# Side-chain replacements in a minibinder against CIA30

The binder covered a stretch of β-sheet, its surrounding loops and a short helical segment on bacterial Complex I intermediate-associated protein 30 (CIA30). This surface mixed nonpolar and aromatic side chains with several arginines.

Target sequence: MMVVFDFADPTAATAWYAIGDQVMGGCSSGQLRPTNHGFAVFEGVVSLANHGGFASVRSAPLAQRLPPQAVFVIEVRGDGKTYRFVVRTDANFDGLAYQATFTPAPNTWQTCRFAATDFVPTFRGRPVPAPPLRTEATTTVGLMIAGKQAGPFALALRRLVVLTEA

Starting binder sequence: MSEDEKIAEKSFKKFVKYIKELVENNPEYSEKTLTHLAAEVLDNFGYFVSEYLGFDDKGTEKLIKKYTKIFIKVFKKELKKKRKRQ

Structure prediction before any mutation:
Amino acid sequence: MMVVFDFADPTAATAWYAIGDQVMGGCSSGQLRPTNHGFAVFEGVVSLANHGGFASVRSAPLAQRLPPQAVFVIEVRGDGKTYRFVVRTDANFDGLAYQATFTPAPNTWQTCRFAATDFVPTFRGRPVPAPPLRTEATTTVGLMIAGKQAGPFALALRRLVVLTEA
Amino acid sequence: MSEDEKIAEKSFKKFVKYIKELVENNPEYSEKTLTHLAAEVLDNFGYFVSEYLGFDDKGTEKLIKKYTKIFIKVFKKELKKKRKRQ
């Protein structure tokens, strides 16, 4: 088991950046807010105004190289909304974003597991045929809410770890 | 120009402004970090065109291709300016 982010340390969230629909004039808000309670919260409000409807947070490039064939394991407490776990594998514009969708139960801490084959490769936001995710090539991770799920959202996040059992 | 094309063009101008400000306002960010963020911004533009505007698959592909070229040129120019300031 390798710990990638442990939000029991409230400074862990400072390595994350918010990028939302304000970049095209949308009005959604989103952030990864640290707490002093052993987790951070991906939170905000999705607005459909001005052709918006999404919010996202993305890590800085990881300091550690991940093992091959890793399984991502995320401890979360959801709100019943659907989120995407997003992984990128390089530092160029022709790289893919690998996305896995999940809908954590409201008000319940649970683990969500994502093997490399659970990700859909995307290019410029669109699904494309591509080889499965090479987890050892992971450069950044992120969370996204979309699908026109208007209103307040909150996804608490305790830890992101990787396992090598798959 | 259709209404959706006008919206895409307005949104793209905001993407360009956003990336210029990102580079200019965060001199402490590495070029690696800036490149990852810029790639995410471009993916969000593609996602926006695909999911929130009324283009078919071919129209979406054309718009994304067109604006990707322009975006990358602007971003590389901004990185060059950053290097000269440092």

The 86-residue binder had three helices. Helix 1 lay against target V23, M24 and H51, helix 2 crossed the sheet around target I19, F54 and R58, and helix 3 met target F93, R124 and R126. All structures and effects on binding were predicted by computation, and none was measured in an experiment. Each mutant was built from the best design so far and compared with it.

## The H51, F93 and R124 loops of the target

I7Q left predicted affinity about the same and was not kept. Glutamine in helix 1 rested against target H51 as isoleucine had, suggesting that this contact did not require a nonpolar side chain.

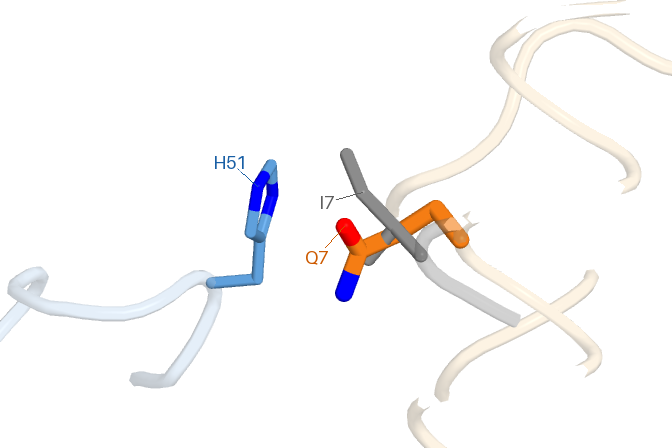
I7Q beside target H51, with the old side chain in gray, the new one in orange and target residues in blue. These views use one predicted model apiece and draw its polar contacts as dashes; the text counts only contacts that most of the models share.

I72L also made little difference to predicted affinity, and the starting design stayed in place. Leucine has the size and nonpolar character of isoleucine, and it preserved the contact between this helix 3 position and target F93.

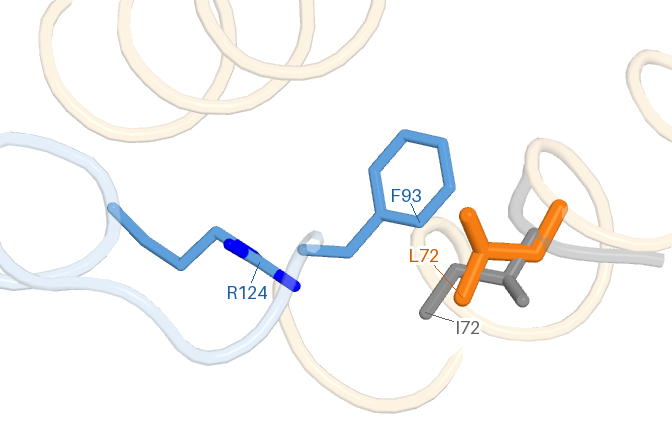
I72L with target F93 and R124.

Predicted affinity was lower for G46E+S50V, which was dropped. In helix 2, glutamate 46 reached target R124 and hydrogen-bonded to its backbone, whereas glycine had only grazed that residue. However, valine 50 lost the serine's contact with target R126, and binder D43 lost its own hydrogen bond to the target R124 backbone. The new contact may have come at the expense of existing ones, although neither replacement was tested alone.

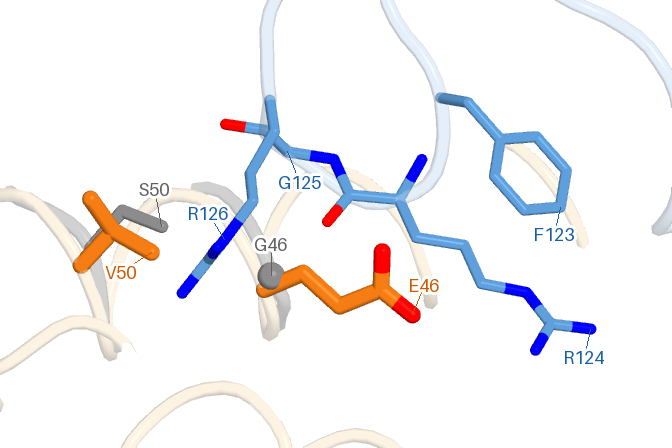
G46E+S50V with target F123, R124, G125 and R126.

Y29K+A39L gave higher predicted affinity, and both replacements were carried forward. Alanine 39 in helix 2 had scarcely reached target R88, N92 and F93, while leucine settled against these residues and target A91. In the preceding binder loop, lysine 29 kept little of the tyrosine's contact with target Y17. Better filling of the space beside target F93 was a plausible explanation, but the gain could be assigned only to the pair.

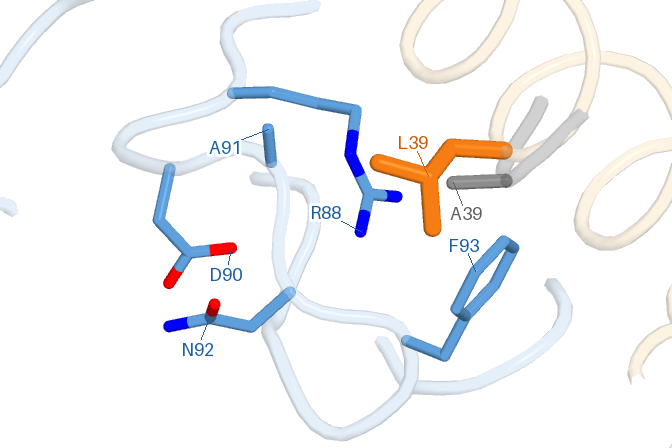
A39L with target R88, D90, A91, N92 and F93.

With I7L+K32Y, predicted affinity was essentially unchanged, and neither replacement was retained. Leucine 7 maintained the contact with target H51. Near the start of helix 2, tyrosine 32 touched target P61 as lysine had and extended to target A91, with no evident benefit from its broader ring.

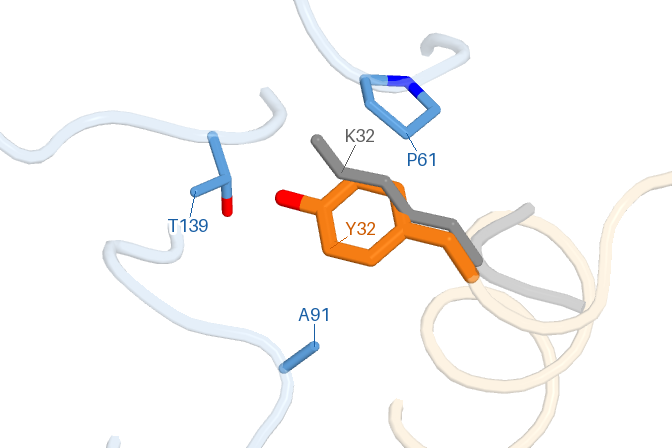
K32Y with target P61, A91 and T139.

## Helix 2 along the sheet and the target H51–F54 loop

Y52L raised predicted affinity and joined the best design so far. At the end of helix 2, tyrosine had contacted target G52, G53 and K148 and hydrogen-bonded to the G53 backbone. Leucine lay against target H51 instead. Nearby, binder F55 gained contacts with target R126 and P127, including a backbone hydrogen bond to R126. The smaller side chain may have let this end of the helix and the following loop fit the target better.

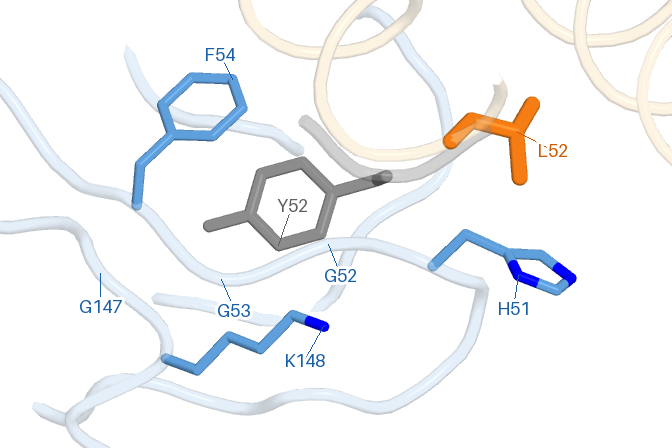
Y52L with target H51, G52, G53, F54, G147 and K148.

F48Q lowered predicted affinity and was discarded. The phenylalanine ring in helix 2 had sat among target M24, H51 and F54. Glutamine kept the M24 contact and hydrogen-bonded to the H51 backbone, but no longer packed against H51 or F54. A polar bond apparently could not make up for the ring's broad nonpolar surface.

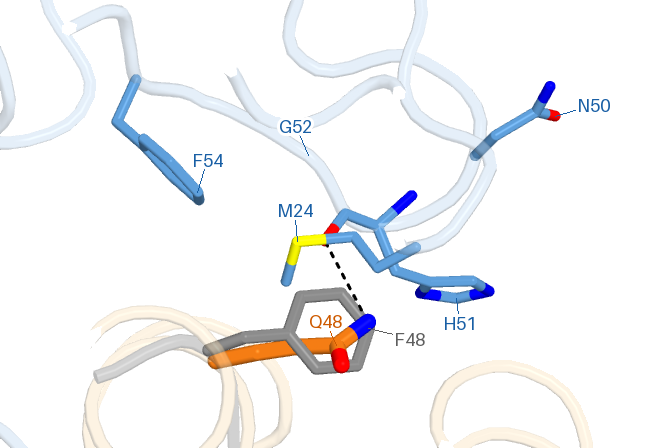
F48Q with target M24, N50, H51, G52 and F54.

Predicted affinity held steady with Y47F, so tyrosine stayed in the best design so far. Removing the hydroxyl eliminated a hydrogen bond to the backbone of target G147, while the ring still met target F54, R84, M144 and A146. The ring thus seemed to matter more than its hydroxyl.

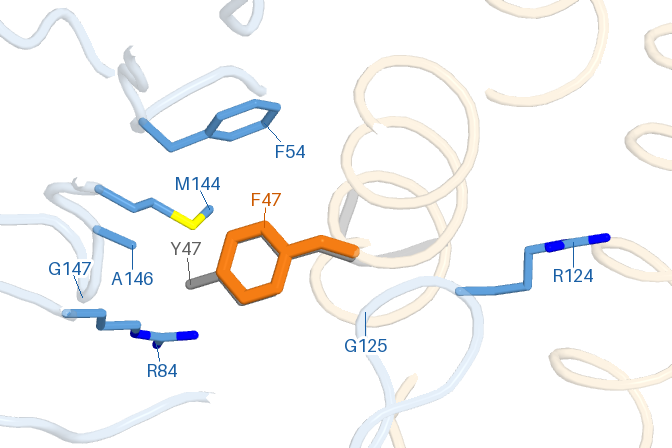
Y47F with target F54, R84, M144, A146 and G147.

E40Q had no clear effect on predicted affinity and was not adopted. Glutamate, in the middle of helix 2, had formed a salt bridge with target R58 and a hydrogen bond with target S56. Glutamine hydrogen-bonded to R58 and remained against target I19 and R58, suggesting that a neutral polar partner was adequate for this arginine.

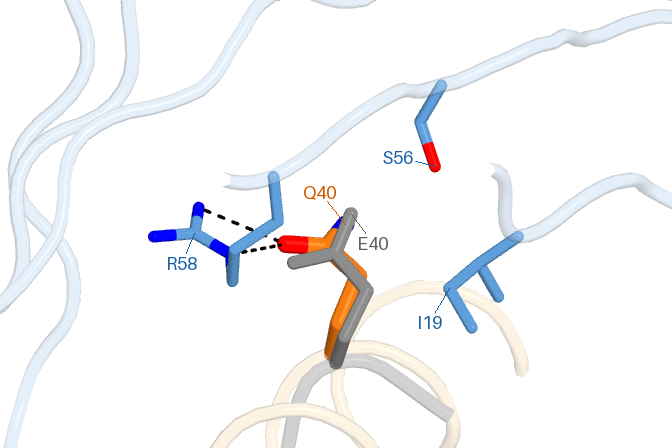
E40Q with target I19, S56 and R58.

The mutant K14H+G46A+F48L had lower predicted affinity and was set aside. Histidine 14 in helix 1 added target M24 to the lysine's contact with target G25, and alanine 46 made fuller contact with target R124 than glycine had. Leucine 48 kept target M24 and F54 but exchanged H51 for G52. Loss of the aromatic ring was a possible cause, consistent with F48Q, though the other replacements could have contributed.

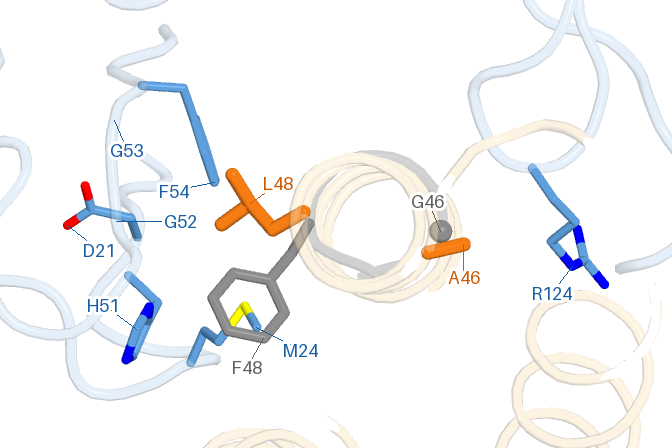
G46A+F48L with target D21, M24, H51, G52, G53, F54 and R124.

## The target P61 and F93 loops and the F54 patch

H36Y produced about the same predicted affinity and was not carried forward. Histidine in helix 2 had touched target P61, A91 and T140. Tyrosine kept these, reached target R88, D90 and T139, and hydrogen-bonded to T139 and the A91 backbone. Elsewhere, binder S50 and F55 lost hydrogen bonds to target R126, which may have offset the local gains.

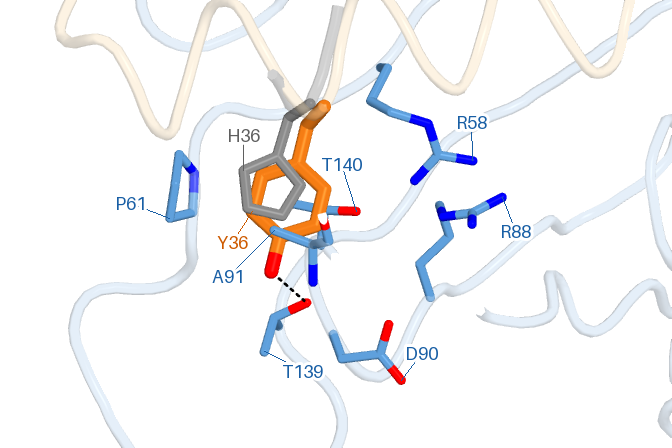
H36Y with target P61, R88, D90, A91, T139 and T140.

For L39Q+F48Q, predicted affinity was lower, and the pair was rejected. Glutamine 39 formed hydrogen bonds with target D90 and N92 but gave up the leucine's contact with target F93. Glutamine 48 bonded to the backbones of target D21 and H51 and still touched target M24 and F54. Polar groups must shed water to make such bonds, which may have limited their value. Because F48Q was unfavorable alone, the effect of L39Q remained uncertain.

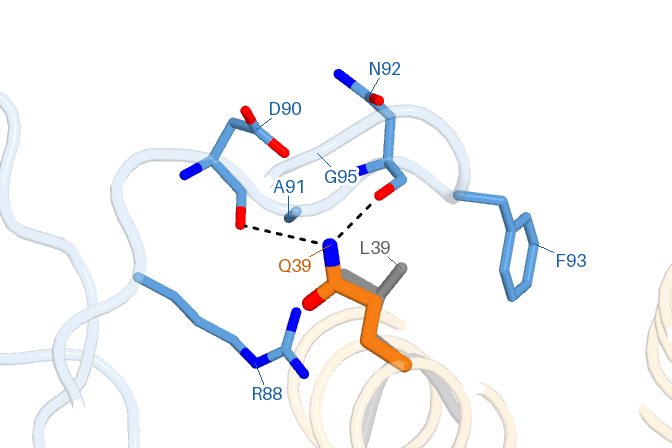
L39Q with target R88, D90, A91, N92, F93 and G95.

K29L+T68D+I72K was neutral for predicted affinity, leaving the best design so far as it was. In helix 3, aspartate 68 formed a salt bridge with target R124, which threonine had simply rested against. Leucine 29 stayed on target Y17, and lysine 72 on target F93. The added charge pair brought no net advantage in this combination.

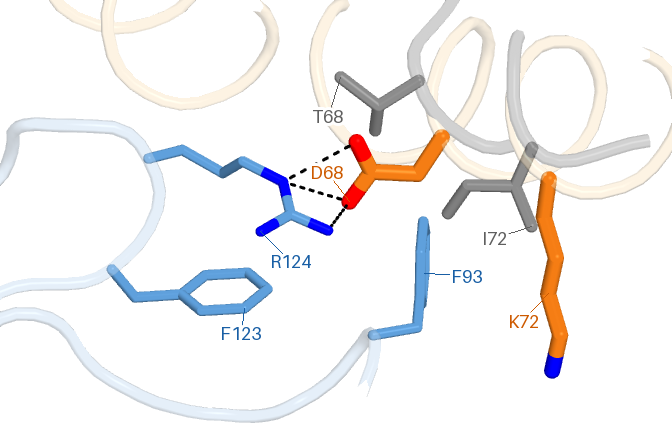
T68D+I72K with target F93, F123 and R124.

Y47Q+E51I+I72Y came out lower in predicted affinity and was not kept. Glutamine 47 retained target F54 and hydrogen-bonded to target R84 and the R124 backbone, but lost the ring's contacts with target M144 and A146. Isoleucine 51 met target F54, whereas glutamate had only brushed target K148, and tyrosine 72 stayed on target F93. Reduced nonpolar coverage at binder position 47 was a reasonable explanation, though this mutant did not isolate it.

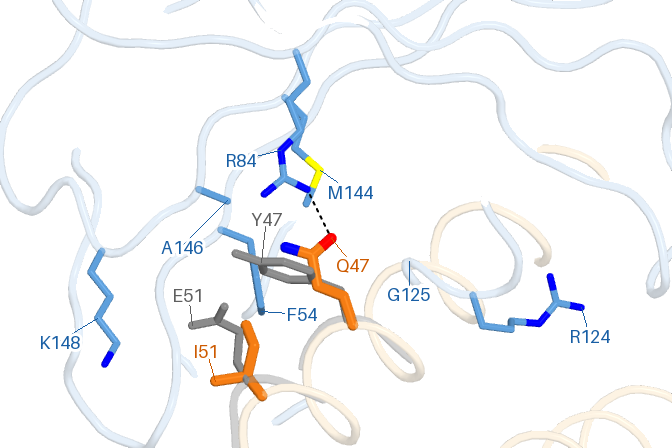
Y47Q+E51I with target F54, R84, R124, M144, A146 and K148.

## Around target M24 and the neighboring sheet

Predicted affinity was far lower for K32F+F48S+F75L, and none of these replacements was retained. Serine 48 touched only target M24, abandoning the ring's contacts with target H51 and F54. Phenylalanine 32 added target A91 and T139 to the lysine's P61 contact, and leucine 75 in helix 3 remained against target F93. The small polar serine probably left its site poorly filled, but the size of the loss could also have reflected the other changes.

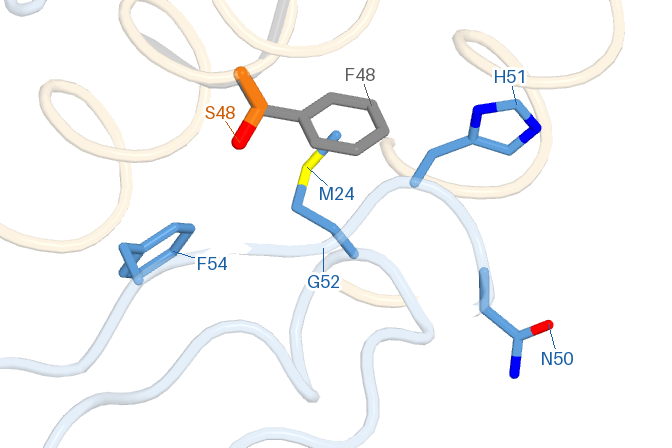
F48S with target M24, N50, H51, G52 and F54.

On its own, F48L gave lower predicted affinity, so phenylalanine remained. Leucine contacted target M24 but missed H51 and F54, and binder S11 lost its packing and hydrogen bond with target M24. Together with F48Q, this suggested that binder position 48 needed the size or flat shape of a ring as well as nonpolar character.

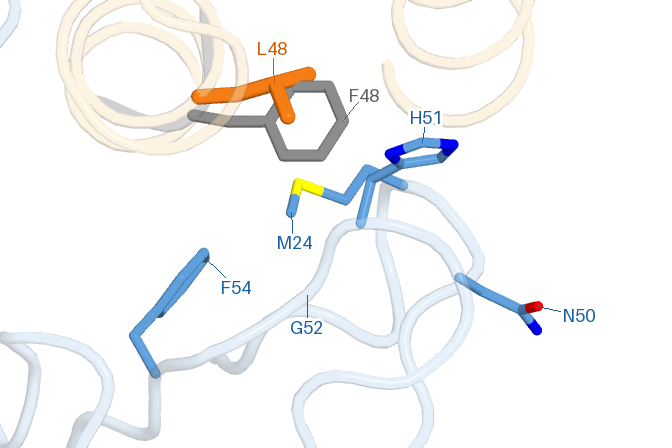
F48L with target M24, N50, H51, G52 and F54.

F15V led to higher predicted affinity and was carried forward. In helix 1, phenylalanine 15 had engaged target V23 only through a hydrogen bond between backbones. Valine instead nestled against target V23 and M24, and neighboring binder K14 also reached M24. A compact side chain may have allowed helix 1 to sit more snugly on this nonpolar segment.

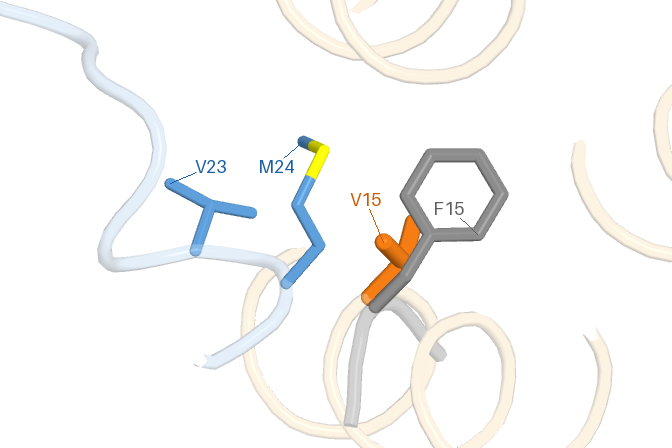
F15V with target V23 and M24.

With N44L+Y47F+I64D, predicted affinity was higher, and all three replacements were kept. Asparagine 44 in helix 2 had touched target F54 and hydrogen-bonded to target S56. Leucine gave up that bond and spanned the nonpolar side chains of target I19, F54 and M144. Phenylalanine 47 preserved the ring contacts with target F54, M144 and A146 and added G125. In helix 3, aspartate 64 formed a salt bridge with target R124, where isoleucine had lain against target R124 and R126. Since Y47F alone had been neutral in an earlier design, the gain probably arose from the leucine, the aspartate or both.

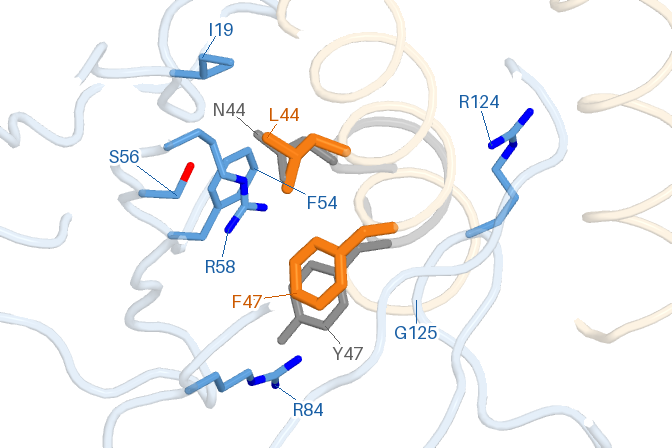
N44L+Y47F with target I19, F54, S56, R58, R84, R124 and G125.

## The interface as a whole

The best design overall carried F15V+Y29K+A39L+N44L+Y47F+Y52L+I64D. Its predicted affinity was far higher than that of the starting design, and its interface was modelled with confidence.

Final binder sequence: MSEDEKIAEKSFKKVVKYIKELVENNPEKSEKTLTHLALEVLDLFGFFVSELLGFDDKGTEKLDKKYTKIFIKVFKKELKKKRKRQ

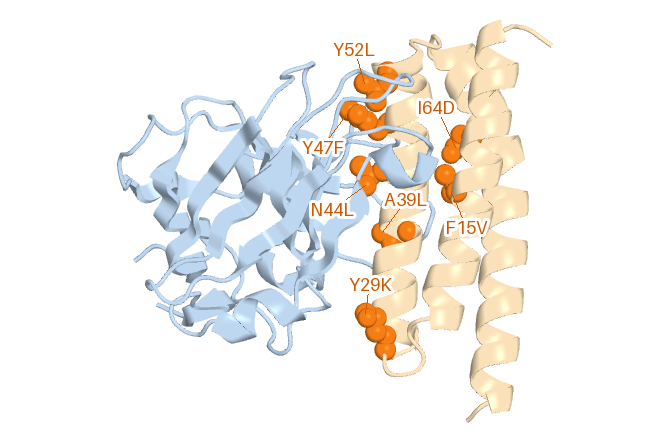
The final complex, with the target in pale blue, the binder in pale orange and side chains that differ from the start as orange spheres.

The predictions favored a binder whose central helix laid nonpolar side chains across the target's sheet and adjoining loops. The clearest preference was for phenylalanine at binder position 48, against target M24 and H51. Either tyrosine or phenylalanine suited binder position 47, over target F54, M144 and A146. Leucines at binder positions 39 and 44, facing target F93 and the I19, F54 and M144 patch respectively, were favored only as parts of combined replacements. At binder positions 15 and 52, valine and leucine respectively outperformed larger aromatic residues.

Around this core, the favored design paired binder E40, D43, D57 and D64 with the target's arginines R58, R88, R124 and R126, although glutamine served about as well at position 40. Binder positions 7, 36 and 72 tolerated the single replacements tried without benefit. The predictions argued against smaller or polar side chains at binder position 48 and, less certainly, against removing the ring at 47 or enlarging the glycine at 46. Where nonpolar packing was traded for new hydrogen bonds in the core, predicted affinity was lower.